An arginine projecting from a helix of the target, a transcriptional repressor from a Clostridiales bacterium, was the most distinctive residue of this site, and the starting nanobody surrounded it with carboxylates.

Target sequence: MNKYNTKQQELILNYLKQNHEKDLSAQMIVNYIIKKNKQCSQTTVYRQLKRLVEAGVVDKYYIDSNSVSSYYKYIKDDKCKEHIHFRCEKCGKTMHLENDDLEKIETALEKEYKVKLDPSKTVLYGQCNGCI

Starting nanobody: QVQLVESGGGLVQSGDSLRLSCTASGRTSSINMMGWYRQAPGKRRELVADIIKNDDAEYADSVKGRFTISRDNTKDTVYLQMNSLKPEDTAVYYCNALVFGIGADYWGKGTQVTVSS

Structure prediction before any mutation:
């Protein structure tokens, strides 16, 4: 979780969620956030977008090969691509493995057992730390 | 419209220092933010540092206190001084330039940094 300007991150996320059907440009996001908080700078908005993209919560993309303008979309939680779900058998808590951890598991399985994992069809069952 | 060229990468040993540089050419007056990203094999590209001006820079937690980003406005050049290098810093380092407003990103081709133990 980004501990800086969490209020600003929530505004950005809510805007992206409310407009998930549109291609939202960086300029549209900046304009919206500055209208909501006139003291927020363009630099702050761009840095928050970078953090959200790094966290895998927001996807940054380009519409065509001739466009250098970037667009942003909220990543729905049911689209946990390249994540494996863990479900605790005692309390029912569901968690996602981070991309780095998934990559380690995929690499080990390919190296040691010569298999490719399908994350969309794989769920890990066990007990979370609070239920051990 | 903007081209970025990185230099300064190489093979070094743990504890060594390296200085990366990135020079922009083309329509450089429109560039607002420059930065360095890195990507290790099998990992996602991650931010290392970005800079607006020399008193407005941000760092990833993993490099704070070891890396310093600086910008020479007269040469459209950004530098990354990397001290106390660790094997975990091994990656291809990419220069990035960002134009506010349209949100345009420009990327260099990258320079390899390898830190052996």
């Amino acid at each position: 979780m980004n501990k800086y300007n969490t209020k600003q991150q929530e505004l950005i996320l809510n805007y992206l969620k409310q407009n998930h059907e549109k291609d939202l440009s960086a300029q549209m996001i900046v304009n919206y956030i500055i209208k909501k908080n006139k003291q927020c700078s363009q630099t702050t908005v761009y840095r928050q977008l970078k953090r959200l993209v790094e966290a895998g919560v927001v996807d940054k993309y380009y519409i065509d090969s001739n466009s250098v303008s970037s667009y942003y979309k909220y990543i729905k939680d049911d689209k946990c691509k390249e994540h494996i779900h863990f479900r605790c058998e005692k309390c029912g808590k569901t968690m996602h493995l981070e991309n780095d951890d998934l990559e380690k598991i995929e690499t080990a399985l390919e190296k040691e057992y010569k298999v490719k994992l399908d994350p969309s069809k794989t769920v890990l069952y066990g007990q979370c730390n609070g239920c051990i | 419209q903007v081209q970025l060229v990185e230099s300064g990468g190489g093979l070094v040993q743990s504890g060594d220092s390296l200085r990366l540089s990135c020079t922009a050419s083309g329509r450089t007056s429109s560039i607002n933010m420059m930065g360095w990203y890195r990507q290790a094999p099998g990992k996602r590209r991650e931010l290392v540092a970005d800079i607006i001006k020399n008193d407005d820079a941000e760092y990833a937690d993993s490099v704070k206190g070891r890396f310093t980003i600086s910008r020479d406005n007269t040469k459209d050049t950004v530098y990354l001084q990397m001290n106390s290098l660790k094997p975990e810093d091994t990656a291809v380092y990419y220069c990035n330039a960002l134009v506010f407003g349209i949100g345009a990103d420009y990327w260099g081709k990258g320079t390899q940094v390898t830190v052996s133990s």

All structures and outcomes here were computed, not measured. Numbering is sequential along each chain.

That arginine, Arg47, shared a helical face with Thr43, Tyr46, Lys50 and Arg51. The binder's CDR2 met it with Asp50, Asp56 and Glu58, while CDR3 covered target Tyr46 and reached Lys60 and the loop from Ser67 to Ser70.

## Design 1

Predicted binding by the M33Y, D50Q, G103Y variant trailed far behind the start. In CDR2, glutamine removed the charge paired with target Arg47 and Lys50. Tyrosines replaced CDR1's Met33, which lay against Arg47, and CDR3's Gly103, whose backbone bonded to target Ser70. The variant could not be placed reliably, so lost charge and crowding were only plausible causes.

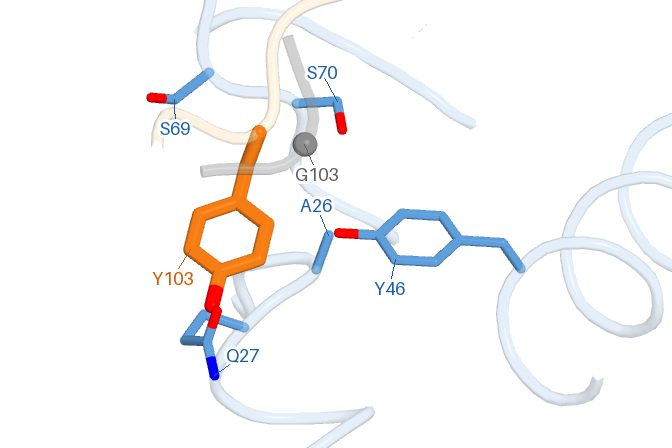
G103Y overlaid on the earlier pose near target Tyr46 and Ser70, with the old residue gray, the new orange and the target's blue. Only one of the repeated predictions is pictured each time, with dashes for its possible hydrogen bonds; some don't hold up in repeat predictions, and the text doesn't count them.

## Design 2

For M33I, I102T and A104I, the model expected binding to rise. The pose shifted, and Ile33 touched target Thr43 and Tyr46 as well as Arg47. In CDR3, Ile102 had only grazed the target loop, whereas Thr102 rested on Val68 and formed backbone hydrogen bonds with Ser69 and Ser70. Ile104 reached Ser69 as well as Val68. A smaller, polar residue at 102 may suit this serine-rich loop, though no mutation was isolated. This became the current lead.

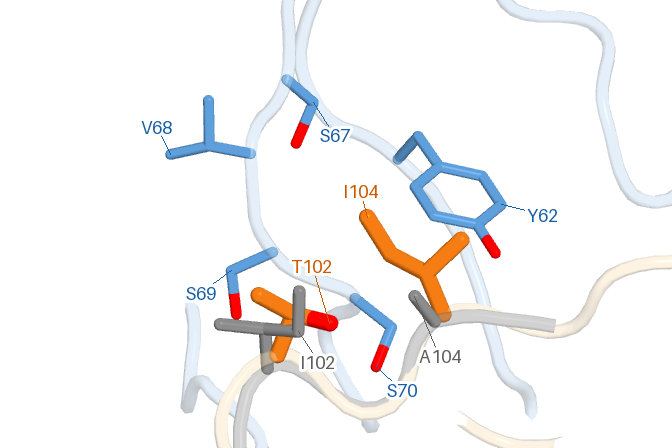
I102T and A104I beside target Ser67 to Ser70, with the old binder overlaid on the new pose.

## Design 3

Given F100L, G101S and G103I, the nanobody was likely to bind much worse than the current lead. In CDR3, Leu100 kept target Gln42 but lost Tyr46. The glycines' backbone hydrogen bonds to target Tyr46, Lys60 and Ser70 disappeared, although Ile103 found Ala26 and Tyr46. This turn may need glycine's conformational freedom.

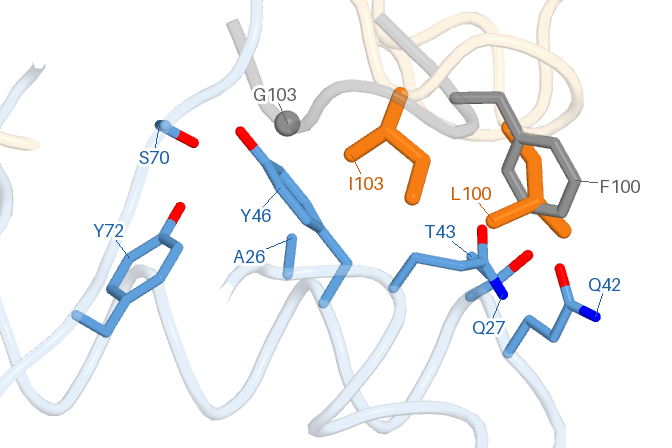
G103I and F100L near target Ala26, Gln42 and Tyr46.

## Design 4

The predicted effect of D50Y, L98I and D105M on affinity was strongly detrimental. Binder Asp50 had paired with target Arg47 and Arg51, and Asp105 with Lys50 and Lys60, while CDR3's Leu98 lay on Tyr46 and Lys50. No dependable pose emerged, but stripping acids from opposite a basic surface probably hurt.

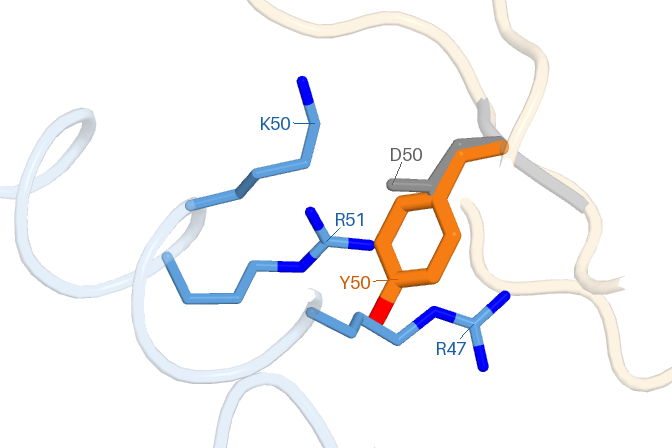
D50Y overlaid on the earlier pose, near target Arg47, Lys50 and Arg51.

## Design 5

Modelled binding by the I52A, D105E variant surpassed that of the current lead. In CDR2, Ala52 largely withdrew from target Thr43 and Arg47, while CDR3's Glu105 kept the salt bridges to Lys50 and Lys60. Binder Leu47 and Phe100 gained contact with target Arg51 and Thr43 respectively, although binder Asn32 and Ile33 lost contacts. Less bulk or a longer acid may have eased the fit. Both mutations were carried forward.

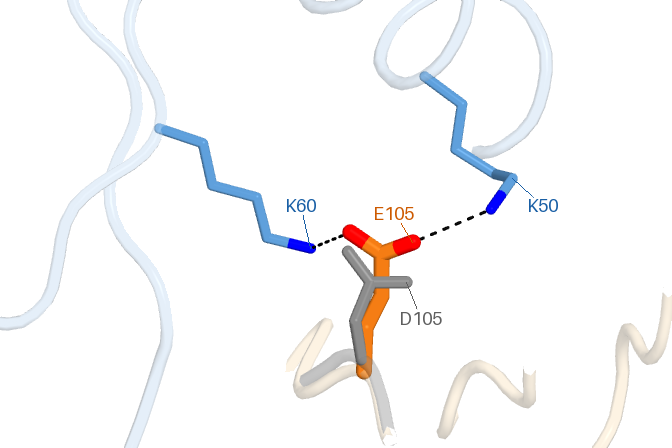
D105E with target Lys50 and Lys60.

## Design 6

For D56Q, N96V and F100L, binding was expected to fall sharply. The mutations removed the charge facing target Arg47, the CDR3 amide bonded to Lys50, and the ring covering Gln42, Thr43 and Tyr46. The pose was too uncertain to reveal new contacts.

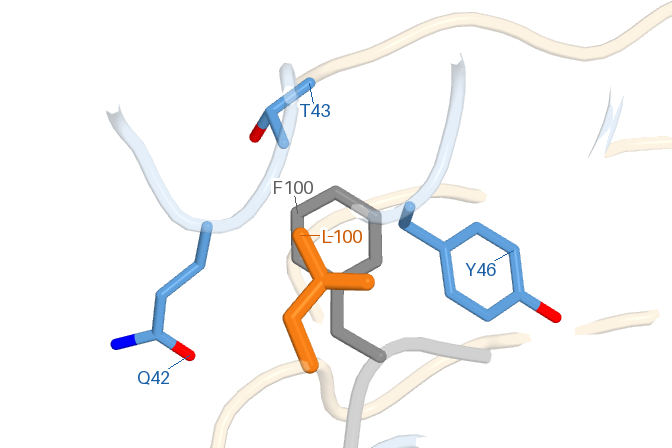
F100L near target Gln42, Thr43 and Tyr46.

## Design 7

With I33D and D56Y, the nanobody was predicted to bind far worse. Asp33 put a charge where isoleucine had touched target Thr43, and Tyr56 gave up the acid paired with Arg47. Either could have been costly, but there was no trustworthy structure to inspect.

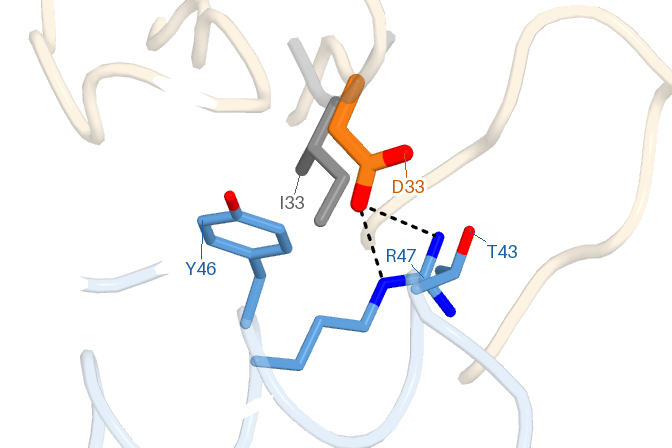
I33D near target Thr43, Tyr46 and Arg47.

## Design 8

The computed effect of I33T and N96F on affinity was very unfavorable. Thr33 only brushed target Thr43, and Phe96 lay against Lys50 without asparagine's hydrogen bond, probably a poor trade beside a charged amine. Binder Asp50 also lost its salt bridge to Arg51.

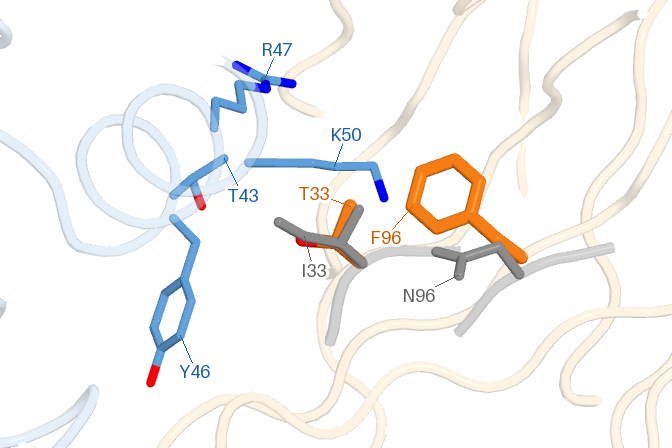
I33T and N96F near target Thr43 and Lys50.

## Design 9

Predicted binding by the I33M, N96Q, F100Y variant fell far short of the current lead's. Met33 still touched target Thr43, and Tyr100 kept the ring's contacts while adding a hydrogen bond to Thr43. However, Gln96 let go of target Lys50, and framework Tyr37 and Leu47 lost Glu54 and Arg51. These losses apparently outweighed the gains.

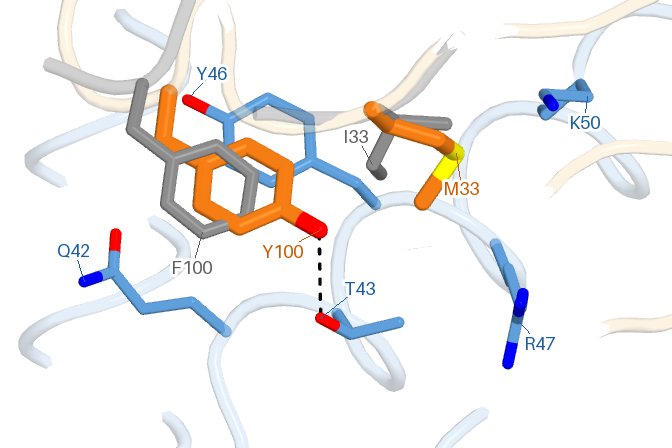
F100Y and I33M near target Thr43 and Tyr46, with the old binder overlaid on the new pose.

## Design 10

For L98P and F100L, the model expected a steep drop in binding. Both original side chains had rested on target Tyr46. Proline may have distorted CDR3 while leucine removed its aromatic cover, but the variant had no reliable placement.

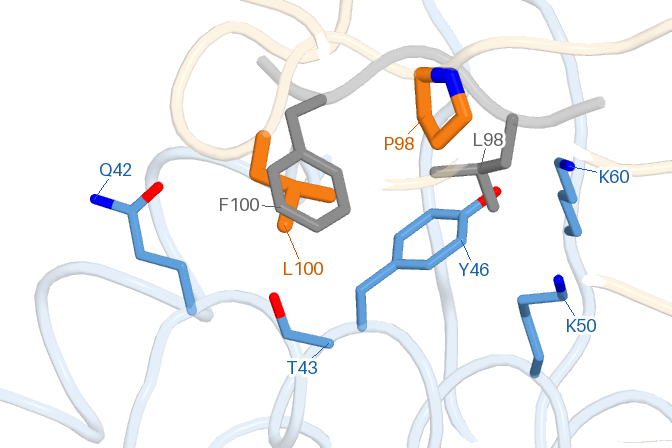
F100L and L98P near target Tyr46 and Lys50.

## Design 11

Given I33M, G101D and I104A, the nanobody was expected to bind much more weakly. Met33 moved from target Thr43 to Arg47, and Ala104 from Ser67 to Val68, both as at the start. Asp101 lost glycine's backbone bond to Tyr46, though binder Phe100 gained one. Lost framework contacts with target Glu54 and Arg51 may also have contributed.

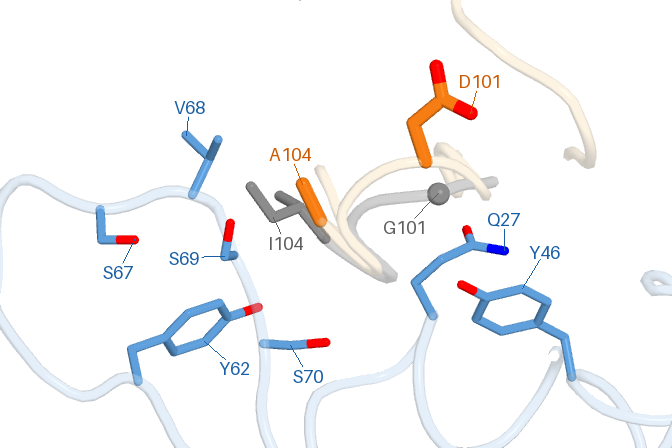
I104A and G101D near target Gln27, Tyr46 and Val68.

## Design 12

The modelled effect of I33V, A52V and L98V on affinity was severely detrimental. Valine shortened the side chains facing target Thr43, Tyr46 and Lys50 and returned bulk to binder position 52. Without a credible pose, the contacts could not explain so large a loss.

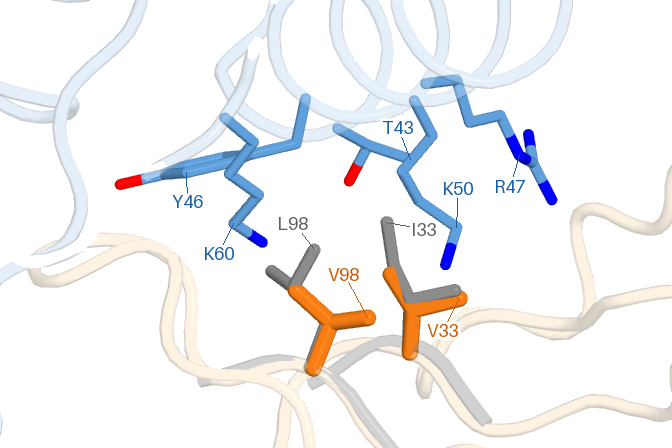
L98V and I33V overlaid on the earlier pose, near target Thr43, Tyr46 and Lys50.

## Design 13

Computed binding by the N32R, D56F, L98F variant trailed that of the current lead. In CDR1, Asn32 had grazed target Thr43, and arginine found no steady partner. Phe98 preserved the packing on target Tyr46 and Lys50. Phe56 kept the backbone bond to Arg47 but lost the salt bridge, a likely cost alongside binder Thr102's lost bonds to the target loop.

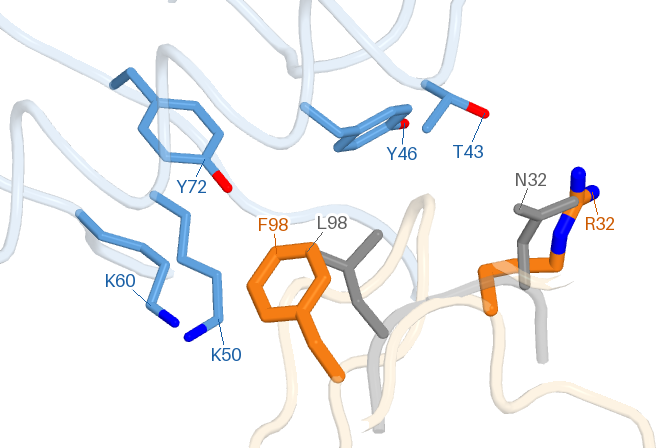
L98F and N32R near target Thr43, Tyr46 and Lys50.

## Design 14

For G101D and E105D, binding was predicted to fall a long way. Asp105 still paired with target Lys50 and Lys60, but Asp101 lost the backbone bond to Tyr46, and binder Leu98 left Lys50. That pointed toward the glycine, without clearing the shorter acid.

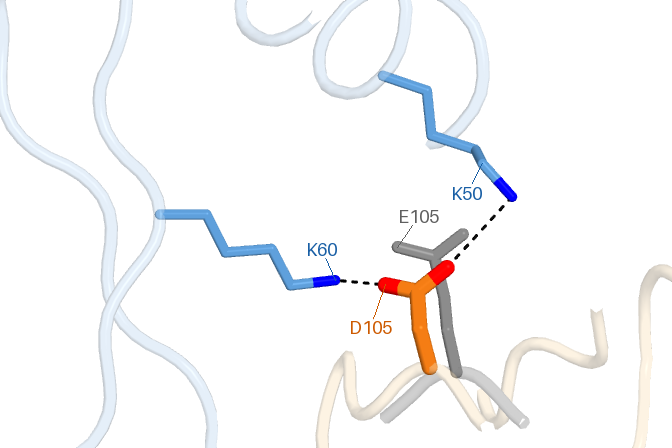
E105D with target Lys50 and Lys60.

## Design 15

With D56F, F100L and G103T, the nanobody was likely to bind far worse. It surrendered an acid facing target Arg47, the ring on Tyr46 and the glycine bonded to Lys60 and Ser70. Its uncertain pose left the cause open.

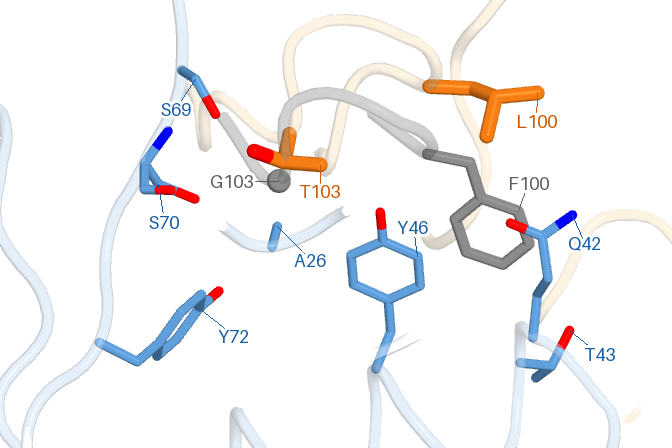
G103T and F100L overlaid on the earlier pose, near target Tyr46 and Ser70.

## Design 16

The expected effect of G101D, T102D and E105D on affinity was heavily detrimental. Asp101 lost target Tyr46, and Asp102 kept only the main-chain bond with Ser70, while Asp105 retained its lysine partners. Adjacent carboxylates without basic partners may have unsettled the CDR3 turn.

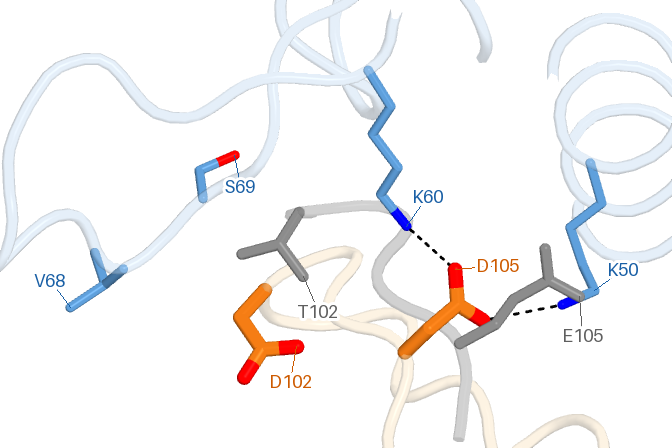
T102D and E105D near target Lys50, Lys60 and Ser69.

## What the target wants

Design 5 was the best overall, carrying M33I, I52A, I102T, A104I and D105E. It was predicted to bind far better than the start, with a moderately confident interface.

Final nanobody: QVQLVESGGGLVQSGDSLRLSCTASGRTSSINIMGWYRQAPGKRRELVADIAKNDDAEYADSVKGRFTISRDNTKDTVYLQMNSLKPEDTAVYYCNALVFGTGIEYWGKGTQVTVSS

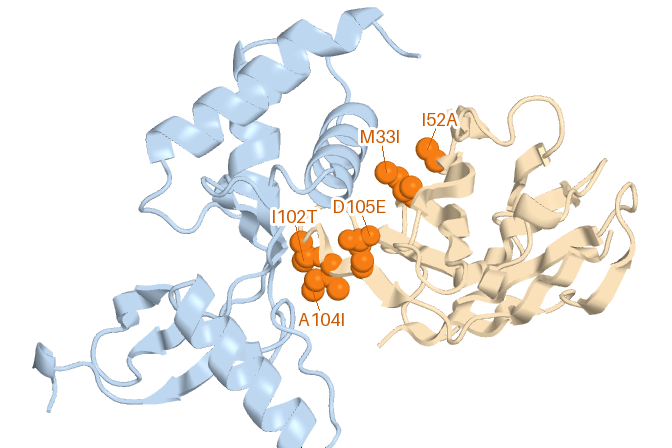
The final complex, target pale blue and binder pale orange, with the mutated side chains as orange spheres.

Because mutations always came in groups, preferences at single positions remain inferences. The predictions favored binder acids at 50, 56 and 58 around target Arg47 and Arg51, glutamate at 105 between Lys50 and Lys60, and Asn96 bonded to Lys50. Over the target's Thr43 and Tyr46 patch they favored hydrophobic Ile33, Leu98 and Phe100, with a small residue at 52. Framework Tyr37 and Leu47, like Glu58, made contacts but were never varied.

In CDR3, the predictions favored Gly101, Thr102 and Gly103 for backbone hydrogen bonding, followed by Ile104 against the target loop. They disfavored designs that neutralized the acids, gave either glycine a side chain, or replaced Asn96, Leu98 or Phe100, even conservatively.